The target is an AAA+ ATPase domain-containing protein from Actinomycetota, possibly just one domain of it. Its binding site spans several helices and neighbouring loops, with many acidic side chains, some arginines and an exposed tryptophan. The binder is an antibody Fv.

Target sequence: MAIVSATGLGLRTRRGWVFRDVTLAVEPGELLALTGPAGSGRSSLLLALAGHFRTTTGGHELTGRAGIGYVPGLNEPERGLTAAEHVRERLLLLGQRPRGRGVFANRATELLADLPLDEATLGRDLTPYQRQRLMLRLAELPHGAGEPALIVADDVDAGLDTAERAWLWRSLEDLAEQGRAVVVTCREPAGKATEYPMENR

Starting design: VH: EVQLQESGPSLVKPSQTLSLTCSVTGDSFDFDYVSWIRKFPGNKLEYMGYINYGGSTKYHPSLKSRISITRDTSKNQYYLQLNSVTTEDTATYYCASRGRRVWGAGTTVTVSS VL: DIVLTQSPATLSVTPGDSVSLSCRASQSVFSKLHWYQQKSHESPRLLIKYAKFRVSGIPSRFSGSGSGTDFTLSINSVETEDFGMYFCQQGYLAPLTFGGGTKLEIK

Predicted starting complex, target first:
């Protein structure tokens, strides 16, 4: 059963269609890459699938909760907070209150242990790769009854070198292999990603 | 593919320093972490610590005062040093890739007078 | 530390039997639970990651289920090559911990 689906989905503004006639479904374990030229509505579709706003036409269904990773202009690291501070803040927002301050600090350190960054690195000092990895980690954290069923992230391959690109796609595949639907925008999909090319409409 | 192989002494006397080497071969090891894990007689596994791609380390709190994990990226080798060993450090020691989830073959170290 | 309790400690079975191995966590680890196999004189081999996702190359007779605190590794129709030790491992909270293991042996 699909985690997220769209049937003839469209978004129209006064300036015209942002996207239209989108039909897709993403199953558990699938990684979908939205591609297309600048202005083709990739970021808007990504956010619509995550349930961030209502659309104009068609149908949208999402089973479970979405986690939103890096989205330029909408969901970015705070420039003056360390990576560890981002994690602590997210845990508080998600209502996870570990007992004792040592346990809370240990949680942030462990959640960052597999990431290629120092936990003291400030948001303004994160490389594009580190930023994507941090924001994906924050997006996957559980809230209430469980982990997000859908993870979305924008512009995931921008500014990455060859090795970073390979590790990014592997990390996205690992998220999907946890039984999630993963939808990203990118310039050139890799790995096991299924491509959905968007066109100007 | 990536392969990991541990090497070092099989016998170490109490109070000495245990030094092991993990040699990594195969594909590029960029952005991977090397972890050290040991298996005690009785099949108990203990995660000892790791070194990340940038050279930062994290250690199990119980070992923090006597463990050191280092590397030589030009040789693709990773090193474990455990100071002031006792017979309770007798175990099979493994290095492992966290990113690829591959383990070395392991090397058994006995601490005995 | 998150304690992982595996049961039973030993399972004696005949090839062709189906078995289930249990791993219980002292607190929720969500889906961050992995299963390893270790045969005599071999290194541990990852079978199942994130509770239920079989690693490429692992036979389909292996499957995993559960979330939170209660997890199960199932082997449908045990083959002679399956005998050995099975460990669960949580990757949710430092220090990372392993279960005590279940020995699968021939009856």
């Amino acid at each position: 059963m699909a985690i997220v689906s769209a049937t003839g989905l469209g978004l129209r503004t006064r300036r015209g269609w942002v996207f239209r006639d989108v039909t897709l479904a993403v199953e558990p374990g699938e990684l979908l890459a939205l591609t297309g030229p600048a202005g083709s509505g990739r970021s808007s579709l990504l956010l619509a699938l995550a349930g961030h706003f209502r659309t104009t036409t068609g149908g949208h269904e999402l089973t479970g909760r979405a986690g939103i990773g890096y989205v330029p202009g909408l969901n970015e690291p705070e420039r003056g907070l360390t990576a560890a501070e981002h994690v602590r803040e997210r845990l508080l927002l998600l209502g996870q209150r570990p007992r004792g301050r040592g346990v809370f600090a240990n949680r942030a350190t462990e959640l960052l242990a597999d990431l290629p960054l120092d936990e003291a690195t400030l948001g303004r000092d994160l490389t594009p790769y580190q930023r994507q990895r941090l924001m994906l980690r924050l997006a996957e954290l559980p809230h209430g009854a469980g982990e997000p069923a859908l993870i979305v992230a924008d512009d995931v391959d921008a500014g990455l070198d060859t090795a970073e690109r390979a590790w990014l796609w592997r990390s996205l595949e690992d998220l999907a292999e946890q039984g999630r639907a993963v939808v990203v925008t990118c310039r050139e999909p890799a790995g096991k990603a299924t491509e959905y090319p968007m066109e100007n409409r | 593919e990536v392969q990991l192989q541990e090497s070092g002494p099989s016998l170490v006397k109490p109070s000495q320093t245990l030094s092991l080497t993990c040699s990594v071969t195969g594909d590029s090891f960029d952005f991977d972490y090397v972890s050290w894990i040991r298996k005690f007689p009785g099949n108990k596994l203990e995660y000892m610590g790791y070194i990340n791609y940038g050279g930062s380390t994290k250690y199990h709190p119980s070992l923090k005062s006597r463990i050191s994990i280092t590397r030589d990226t030009s040789k693709n080798q990773y090193y474990l040093q455990l100071n002031s060993v006792t017979t309770e450090d007798t175990a099979t020691y493994y290095c492992a890739s966290r990113g690829r989830r591959v383990w070395g073959a392991g090397t058994t170290v006995t601490v005995s007078s | 530390d998150i304690v992982l309790t595996q049961s039973p400690a030993t399972l004696s079975v005949t090839p062709g039997d189906s078995v289930s191995l249990s791993c219980r966590a002292s607190q929720s680890v969500f889906s961050k639970l992995h299963w390893y196999q270790q045969k005599s004189h071999e290194s541990p081999r990852l079978l199942i990651k994130y509770a239920k996702f079989r690693v490429s190359g692992i036979p389909s007779r292996f499957s995993g289920s559960g979330s939170g605190t209660d997890f199960t590794l199932s082997i449908n129709s045990v083959e002679t090559e399956d005998f050995g030790m099975y460990f669960c491992q949580q990757g949710y909270l430092a220090p990372l911990t392993f279960g005590g293991g279940t020995k699968l042996e021939i009856k």

Numbering runs sequentially along each chain. Binder residues are marked VH or VL, and the rest belong to the target. Every structure and outcome here is a computer prediction, with nothing measured in a lab. Each mutant is compared with the baseline, the best design so far, and its swaps are kept only if it becomes the new baseline.

## Mutant 1

VH Phe31, in CDR-H1, rests against the target's Ala163, Glu164 and Trp167. VL Phe53, in CDR-L2, lies on Glu177, Gln178 and Gly179. If we swap in VH F31Y/VL F53V, does the binder hold on any differently?

Result: Yes, its predicted hold weakens, and the mutant cannot be placed reliably. The added hydroxyl may fit poorly, or valine may cover too little surface, but this pair cannot tell us which.

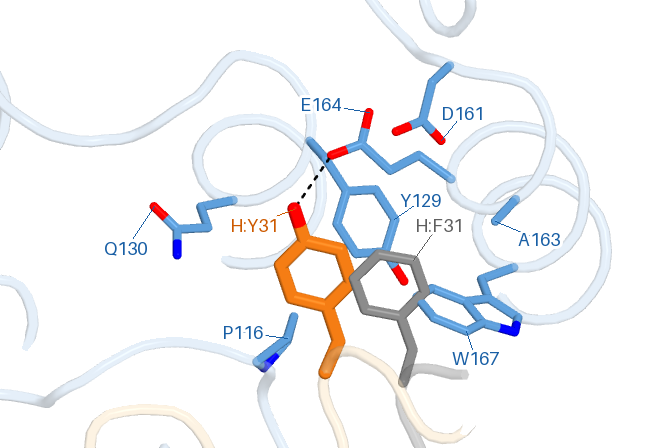
VH F31Y near Ala163, Glu164 and Trp167, with the old side chain gray, the new one orange and target residues blue. Only one of the repeated predictions is pictured each time, with dashes for its possible hydrogen bonds; the description keeps to bonds found in a majority of the models.

## Mutant 2

VL Phe30, in CDR-L1, packs against Pro142 and Glu147, while VL Gly91 has no lasting target contact. Is VL F30Y/G91S a poorer binder than the baseline?

Result: No, it is predicted to bind better, and becomes the baseline. VL Tyr30 keeps the packing and adds a hydrogen bond to the Gly144 backbone, while VL Ser91 makes no steady contact. The new bond is a plausible explanation, though neither swap is tested alone.

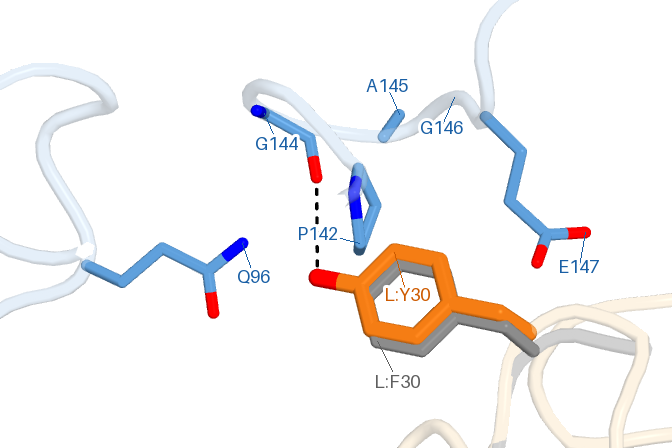
VL F30Y beside Pro142, Gly144 and Glu147.

## Mutant 3

VL Tyr30 now touches Pro142, Gly144 and Glu147, and VL Leu93, in CDR-L3, leans on Arg107. How is binding affected by VL Y30I/L93A?

Result: Very negatively, by prediction, and no dependable pose emerges. Isoleucine lacks both the ring and the hydroxyl that meet this loop, but the pair alone cannot assign blame.

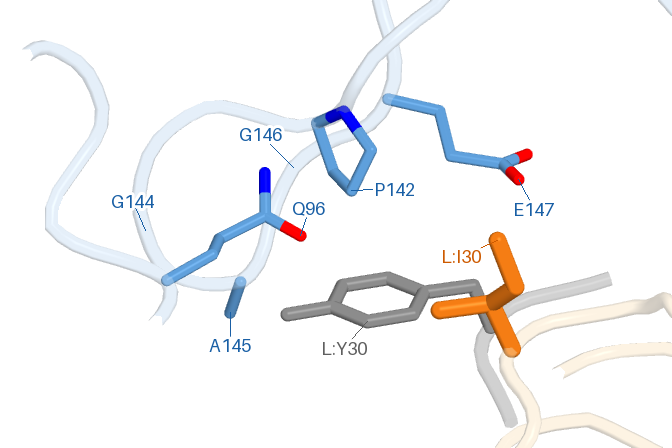
VL Y30I beside Pro142, Gly144 and Glu147.

## Mutant 4

In CDR-L3, VL Tyr92 hydrogen-bonds to Arg107, and VL Ala94 sits against Glu110. Is VL Y92P/A94V better, worse or equivalent?

Result: A far worse binder, as modelled, with no clear placement. Proline removes the tyrosine's polar group and constrains the backbone, while valine may crowd the target's helix.

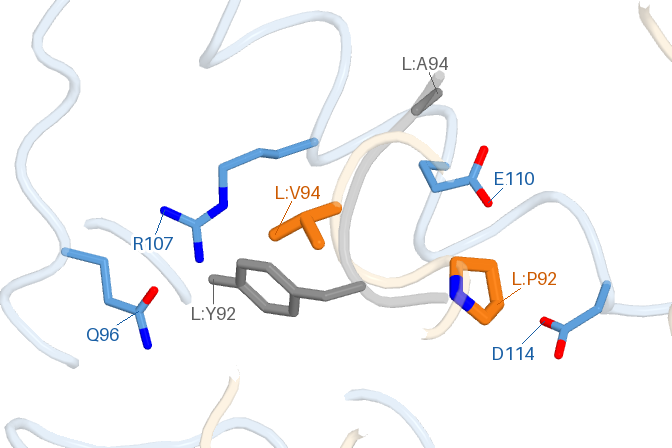
VL Y92P/A94V near Arg107 and Glu110, laid onto the earlier design's pose.

## Mutant 5

VH Tyr50, in CDR-H2, packs on Ala113. VL Tyr50, in CDR-L2, hydrogen-bonds to Asp174 and lies against it and Gln178. Does VH Y50E/VL Y50H change the binder's hold?

Result: Yes, the predicted hold is far weaker, and the pose is uncertain. Glutamate brings negative charge toward an acidic surface, and histidine may be too short to reach Asp174. Either could matter.

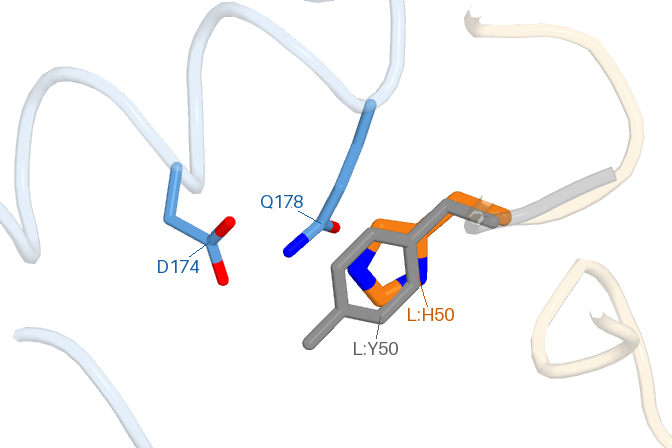
VL Y50H beside Asp174 and Gln178.

## Mutant 6

VL Leu93 still leans on Arg107. Is VL L93A, on its own, a poorer binder than the baseline?

Result: No, it is a better binder by prediction, and becomes the baseline. VL Ala93 only grazes Asn106, Arg107 and Glu110, while VH Lys58 gains contact with Thr109. Losing bulk may let CDR-L3 settle against the helix. This also points to VL Y30I as the damaging swap in mutant 3.

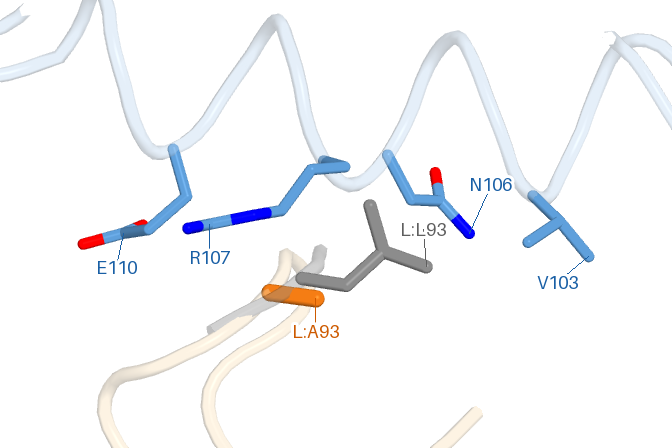
VL L93A near Asn106, Arg107 and Glu110.

## Mutant 7

VH Asp30 touches Ala163 and hydrogen-bonds through its backbone to Trp167. VH Tyr50 rests on Ala113. What does VH D30Y/Y50K do to binding?

Result: Predicted binding suffers badly, leaving no trustworthy pose. Both charges tried at VH 50 appear in much poorer mutants, so the small, nonpolar Ala113 may prefer a ring against it. Each came with another swap, however.

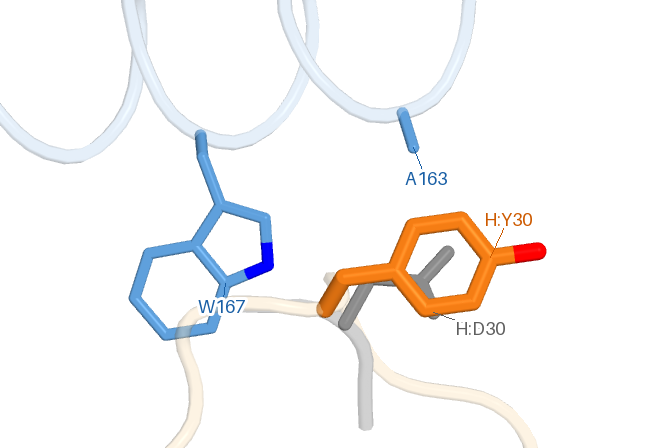
VH D30Y near Ala163 and Trp167, laid onto the earlier design's pose.

## Mutant 8

The framework residue VL Lys49 forms a salt bridge with Glu177. VL Tyr50 hydrogen-bonds to Asp174 and also covers Glu177 and Gln178. How does VL K49A/Y50Q rate: better, worse or equivalent?

Result: Far worse in predicted binding, without a settled pose. Removing a positive charge and an aromatic face together probably leaves this acidic helix poorly matched.

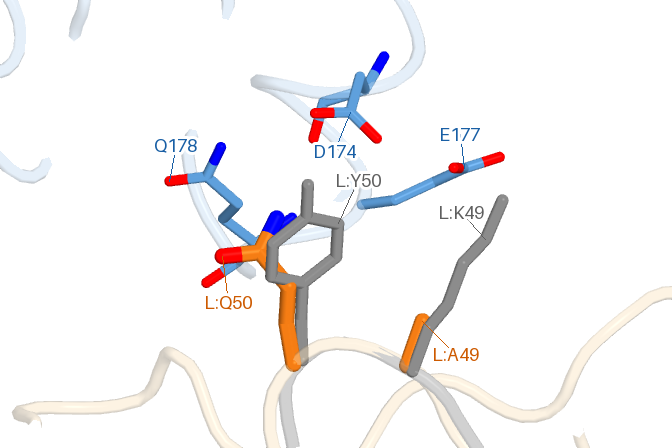
VL K49A/Y50Q near Asp174, Glu177 and Gln178, laid onto the earlier design's pose.

## Mutant 9

In the current baseline, VL Phe53 packs on Glu177. With VL F53V alone, does the binder hold on any differently?

Result: Yes, it is expected to hold less well. VL Val53 still touches Glu177, while the distant VH Asp30 loses Ala163. The contacts explain little, though a ring may cover the glutamate's carbon chain better. This swap could have contributed in mutant 1.

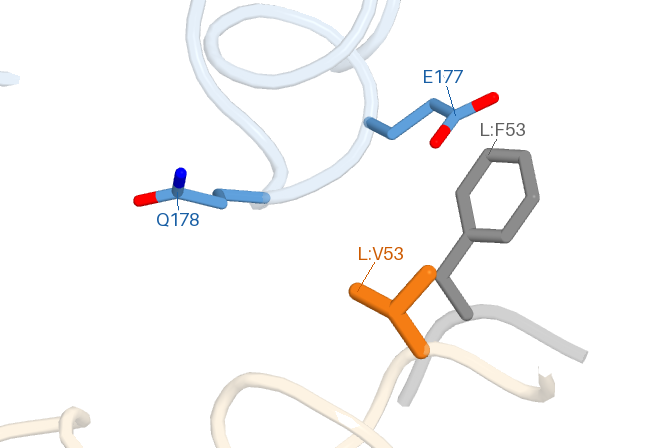
VL F53V beside Glu177 and Gln178.

## Mutant 10

VH Arg101, in CDR-H3, just brushes Asp174. VL Tyr92 packs on Arg107 and hydrogen-bonds to it through both side chain and backbone. Is VH R101G/VL Y92N poorer than the baseline?

Result: Yes, a far poorer binder by prediction, with no reliable placement. Asparagine can form hydrogen bonds but lacks tyrosine's reach and broad face, and glycine removes a charge near the acidic helix. Both losses may contribute.

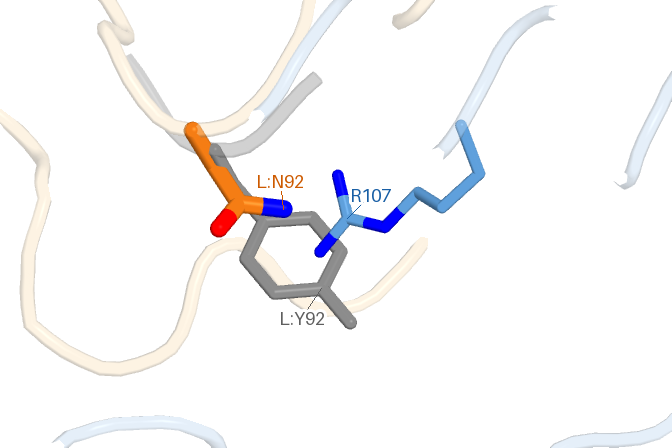
VL Y92N beside Arg107.

## Mutant 11

VL Tyr92 holds Arg107 as before. VL Ala94 now touches Thr109 and hydrogen-bonds through its backbone to Asn106. How does binding respond to VL Y92I/A94P?

Result: Very negatively in the prediction, and the pose is unresolved. Isoleucine has no side-chain group for hydrogen bonding, and proline has no backbone NH, so both could undermine the grip of CDR-L3.

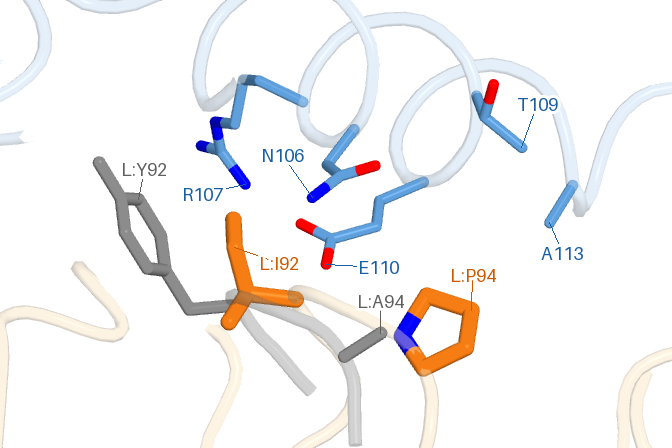
VL Y92I/A94P near Asn106, Arg107, Thr109 and Glu110.

## Mutant 12

VH Arg101 has only its glancing contact with Asp174. Taken alone, is VH R101G better, worse or equivalent?

Result: A worse binder, as computed. VH Gly101 makes no steady contact. CDR-H1 loses contacts with Ala113, Ala163 and Glu164, although VL gains some with Glu147, Gln178 and Gly179. Arginine may supply attraction at a distance, or glycine may loosen the loop. The larger drop in mutant 10 suggests that VL Y92N does harm too.

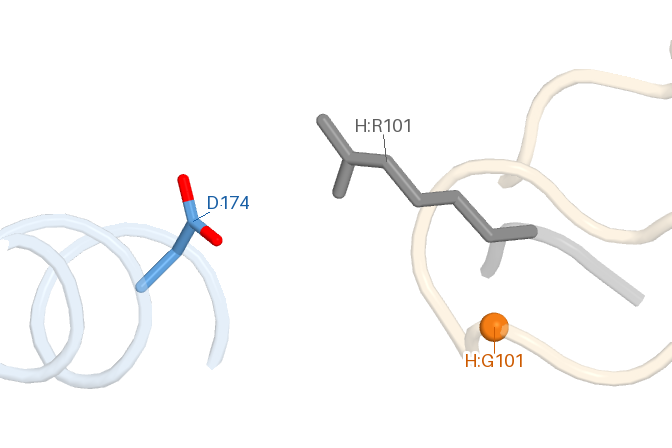
VH R101G near Asp174.

## Mutant 13

VH Tyr33 packs on Ala113 and Asp114 and hydrogen-bonds to their backbone. VH Gly54, in CDR-H2, has no lasting target contact. If we swap in VH Y33L/G54P, does the hold change?

Result: Yes, it is predicted to hold on better, and becomes the baseline. VH Leu33 keeps the packing without the hydrogen bonds, and VH Pro54 meets Asp118. VH Asn52 now bonds to the Ala113 backbone, and VL Tyr30 regains its bond to Gly144. Contacts with Ala163 and Thr109 disappear, as does a salt bridge from VH Arg98 to Glu110. Proline may stiffen CDR-H2 while leucine makes room for VH Asn52, but the credit cannot be divided.

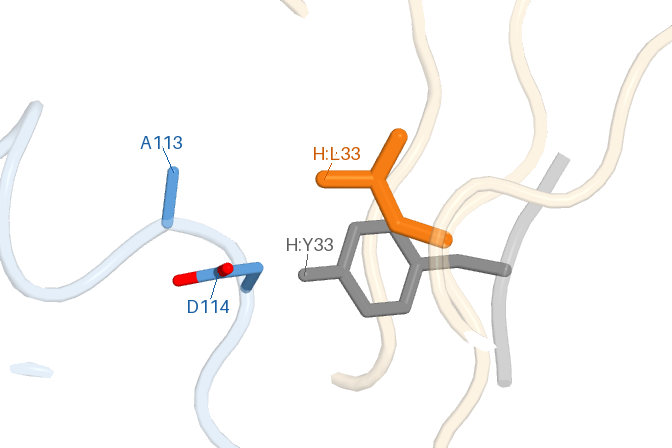
VH Y33L beside Ala113 and Asp114.

## Mutant 14

VL Lys49 pairs with Glu177, and VL Tyr92 packs on and bonds to Arg107. Is VL K49H/Y92D a poorer binder than the baseline?

Result: Yes, a poorer one by prediction. VL His49 touches Glu177 and bonds to its backbone, while the salt bridge passes to VH Arg101. VL Asp92 keeps only a backbone hydrogen bond to Arg107, forming no salt bridge despite its charge. CDR-L1 also loses contacts with Gly144 and Glu147. These losses seem to outweigh new VH contacts with Glu110 and Asp114.

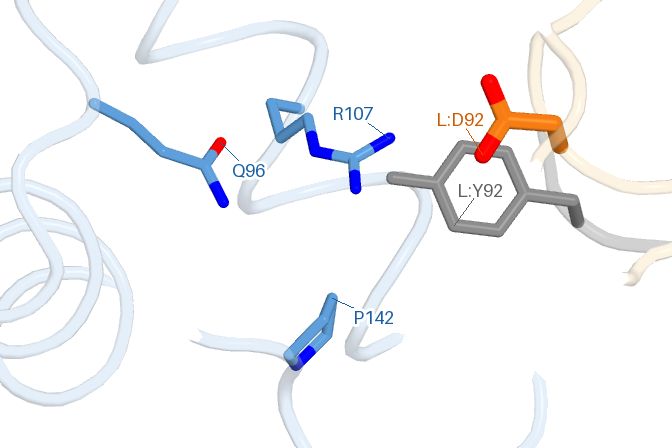
VL Y92D near Gln96, Arg107 and Pro142.

## Mutant 15

VL Tyr50 hydrogen-bonds to Asp174 and lies across it, Glu177 and Gln178. How is binding affected by VL Y50R?

Result: Negatively, according to the prediction, and the pose shifts. VL Arg50 forms a salt bridge with Glu147 and bonds to Gln178, but leaves Asp174 and approaches the like-charged Arg180. VL Tyr30 loses Pro142, Gly144 and Glu147, while VH gains contacts with Thr109, Glu110 and Asp114. The new salt bridge apparently cannot repay the lost fit of both tyrosines.

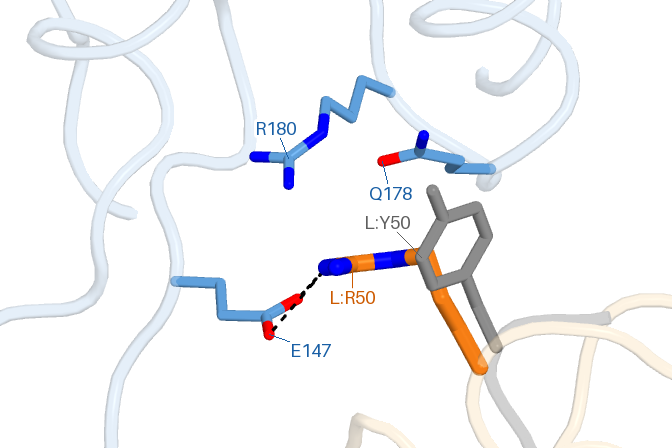
VL Y50R near Glu147, Gln178 and Arg180, with the old binder laid onto the new pose.

## What the target wants

The best design is mutant 13, carrying VH Y33L/G54P and VL F30Y/G91S/L93A. It is predicted to bind far better than the start, with a confidently modelled interface.

Final design: VH: EVQLQESGPSLVKPSQTLSLTCSVTGDSFDFDLVSWIRKFPGNKLEYMGYINYPGSTKYHPSLKSRISITRDTSKNQYYLQLNSVTTEDTATYYCASRGRRVWGAGTTVTVSS VL: DIVLTQSPATLSVTPGDSVSLSCRASQSVYSKLHWYQQKSHESPRLLIKYAKFRVSGIPSRFSGSGSGTDFTLSINSVETEDFGMYFCQQSYAAPLTFGGGTKLEIK

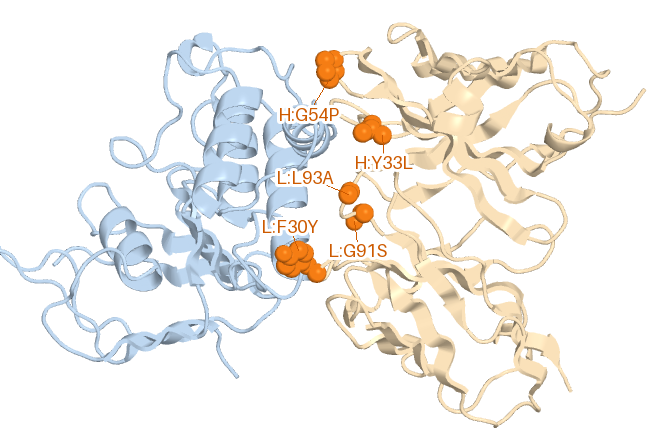
The final complex, with the target pale blue, the binder pale orange and side chains that differ from the start as orange spheres.

The predictions favor aromatic rings across this site. Tyrosines at VL 30, 50 and 92 combine packing with hydrogen bonds to the Gly144 loop, Asp174 and Arg107, respectively. VL Phe53 covers Glu177, VH Phe31 lies against Trp167, and VH Tyr50 and VH Tyr53 meet Ala113 and Pro116.

Positive charges suit the acidic patches in particular places: VL Lys32 at Glu140 and Glu147, VL Lys49 at Glu177, and VH Arg101 at Asp174. The predictions also favor a small side chain at VL 93 and, as a pair, leucine at VH 33 with proline at VH 54.

They argue against shrinking VL Phe53, removing VH Arg101, or trading an interface ring for a charge just because an opposite charge lies nearby. Replacing VL Tyr30 or VL Tyr92, or enlarging VL Ala94, also looks costly, though that evidence comes from paired swaps.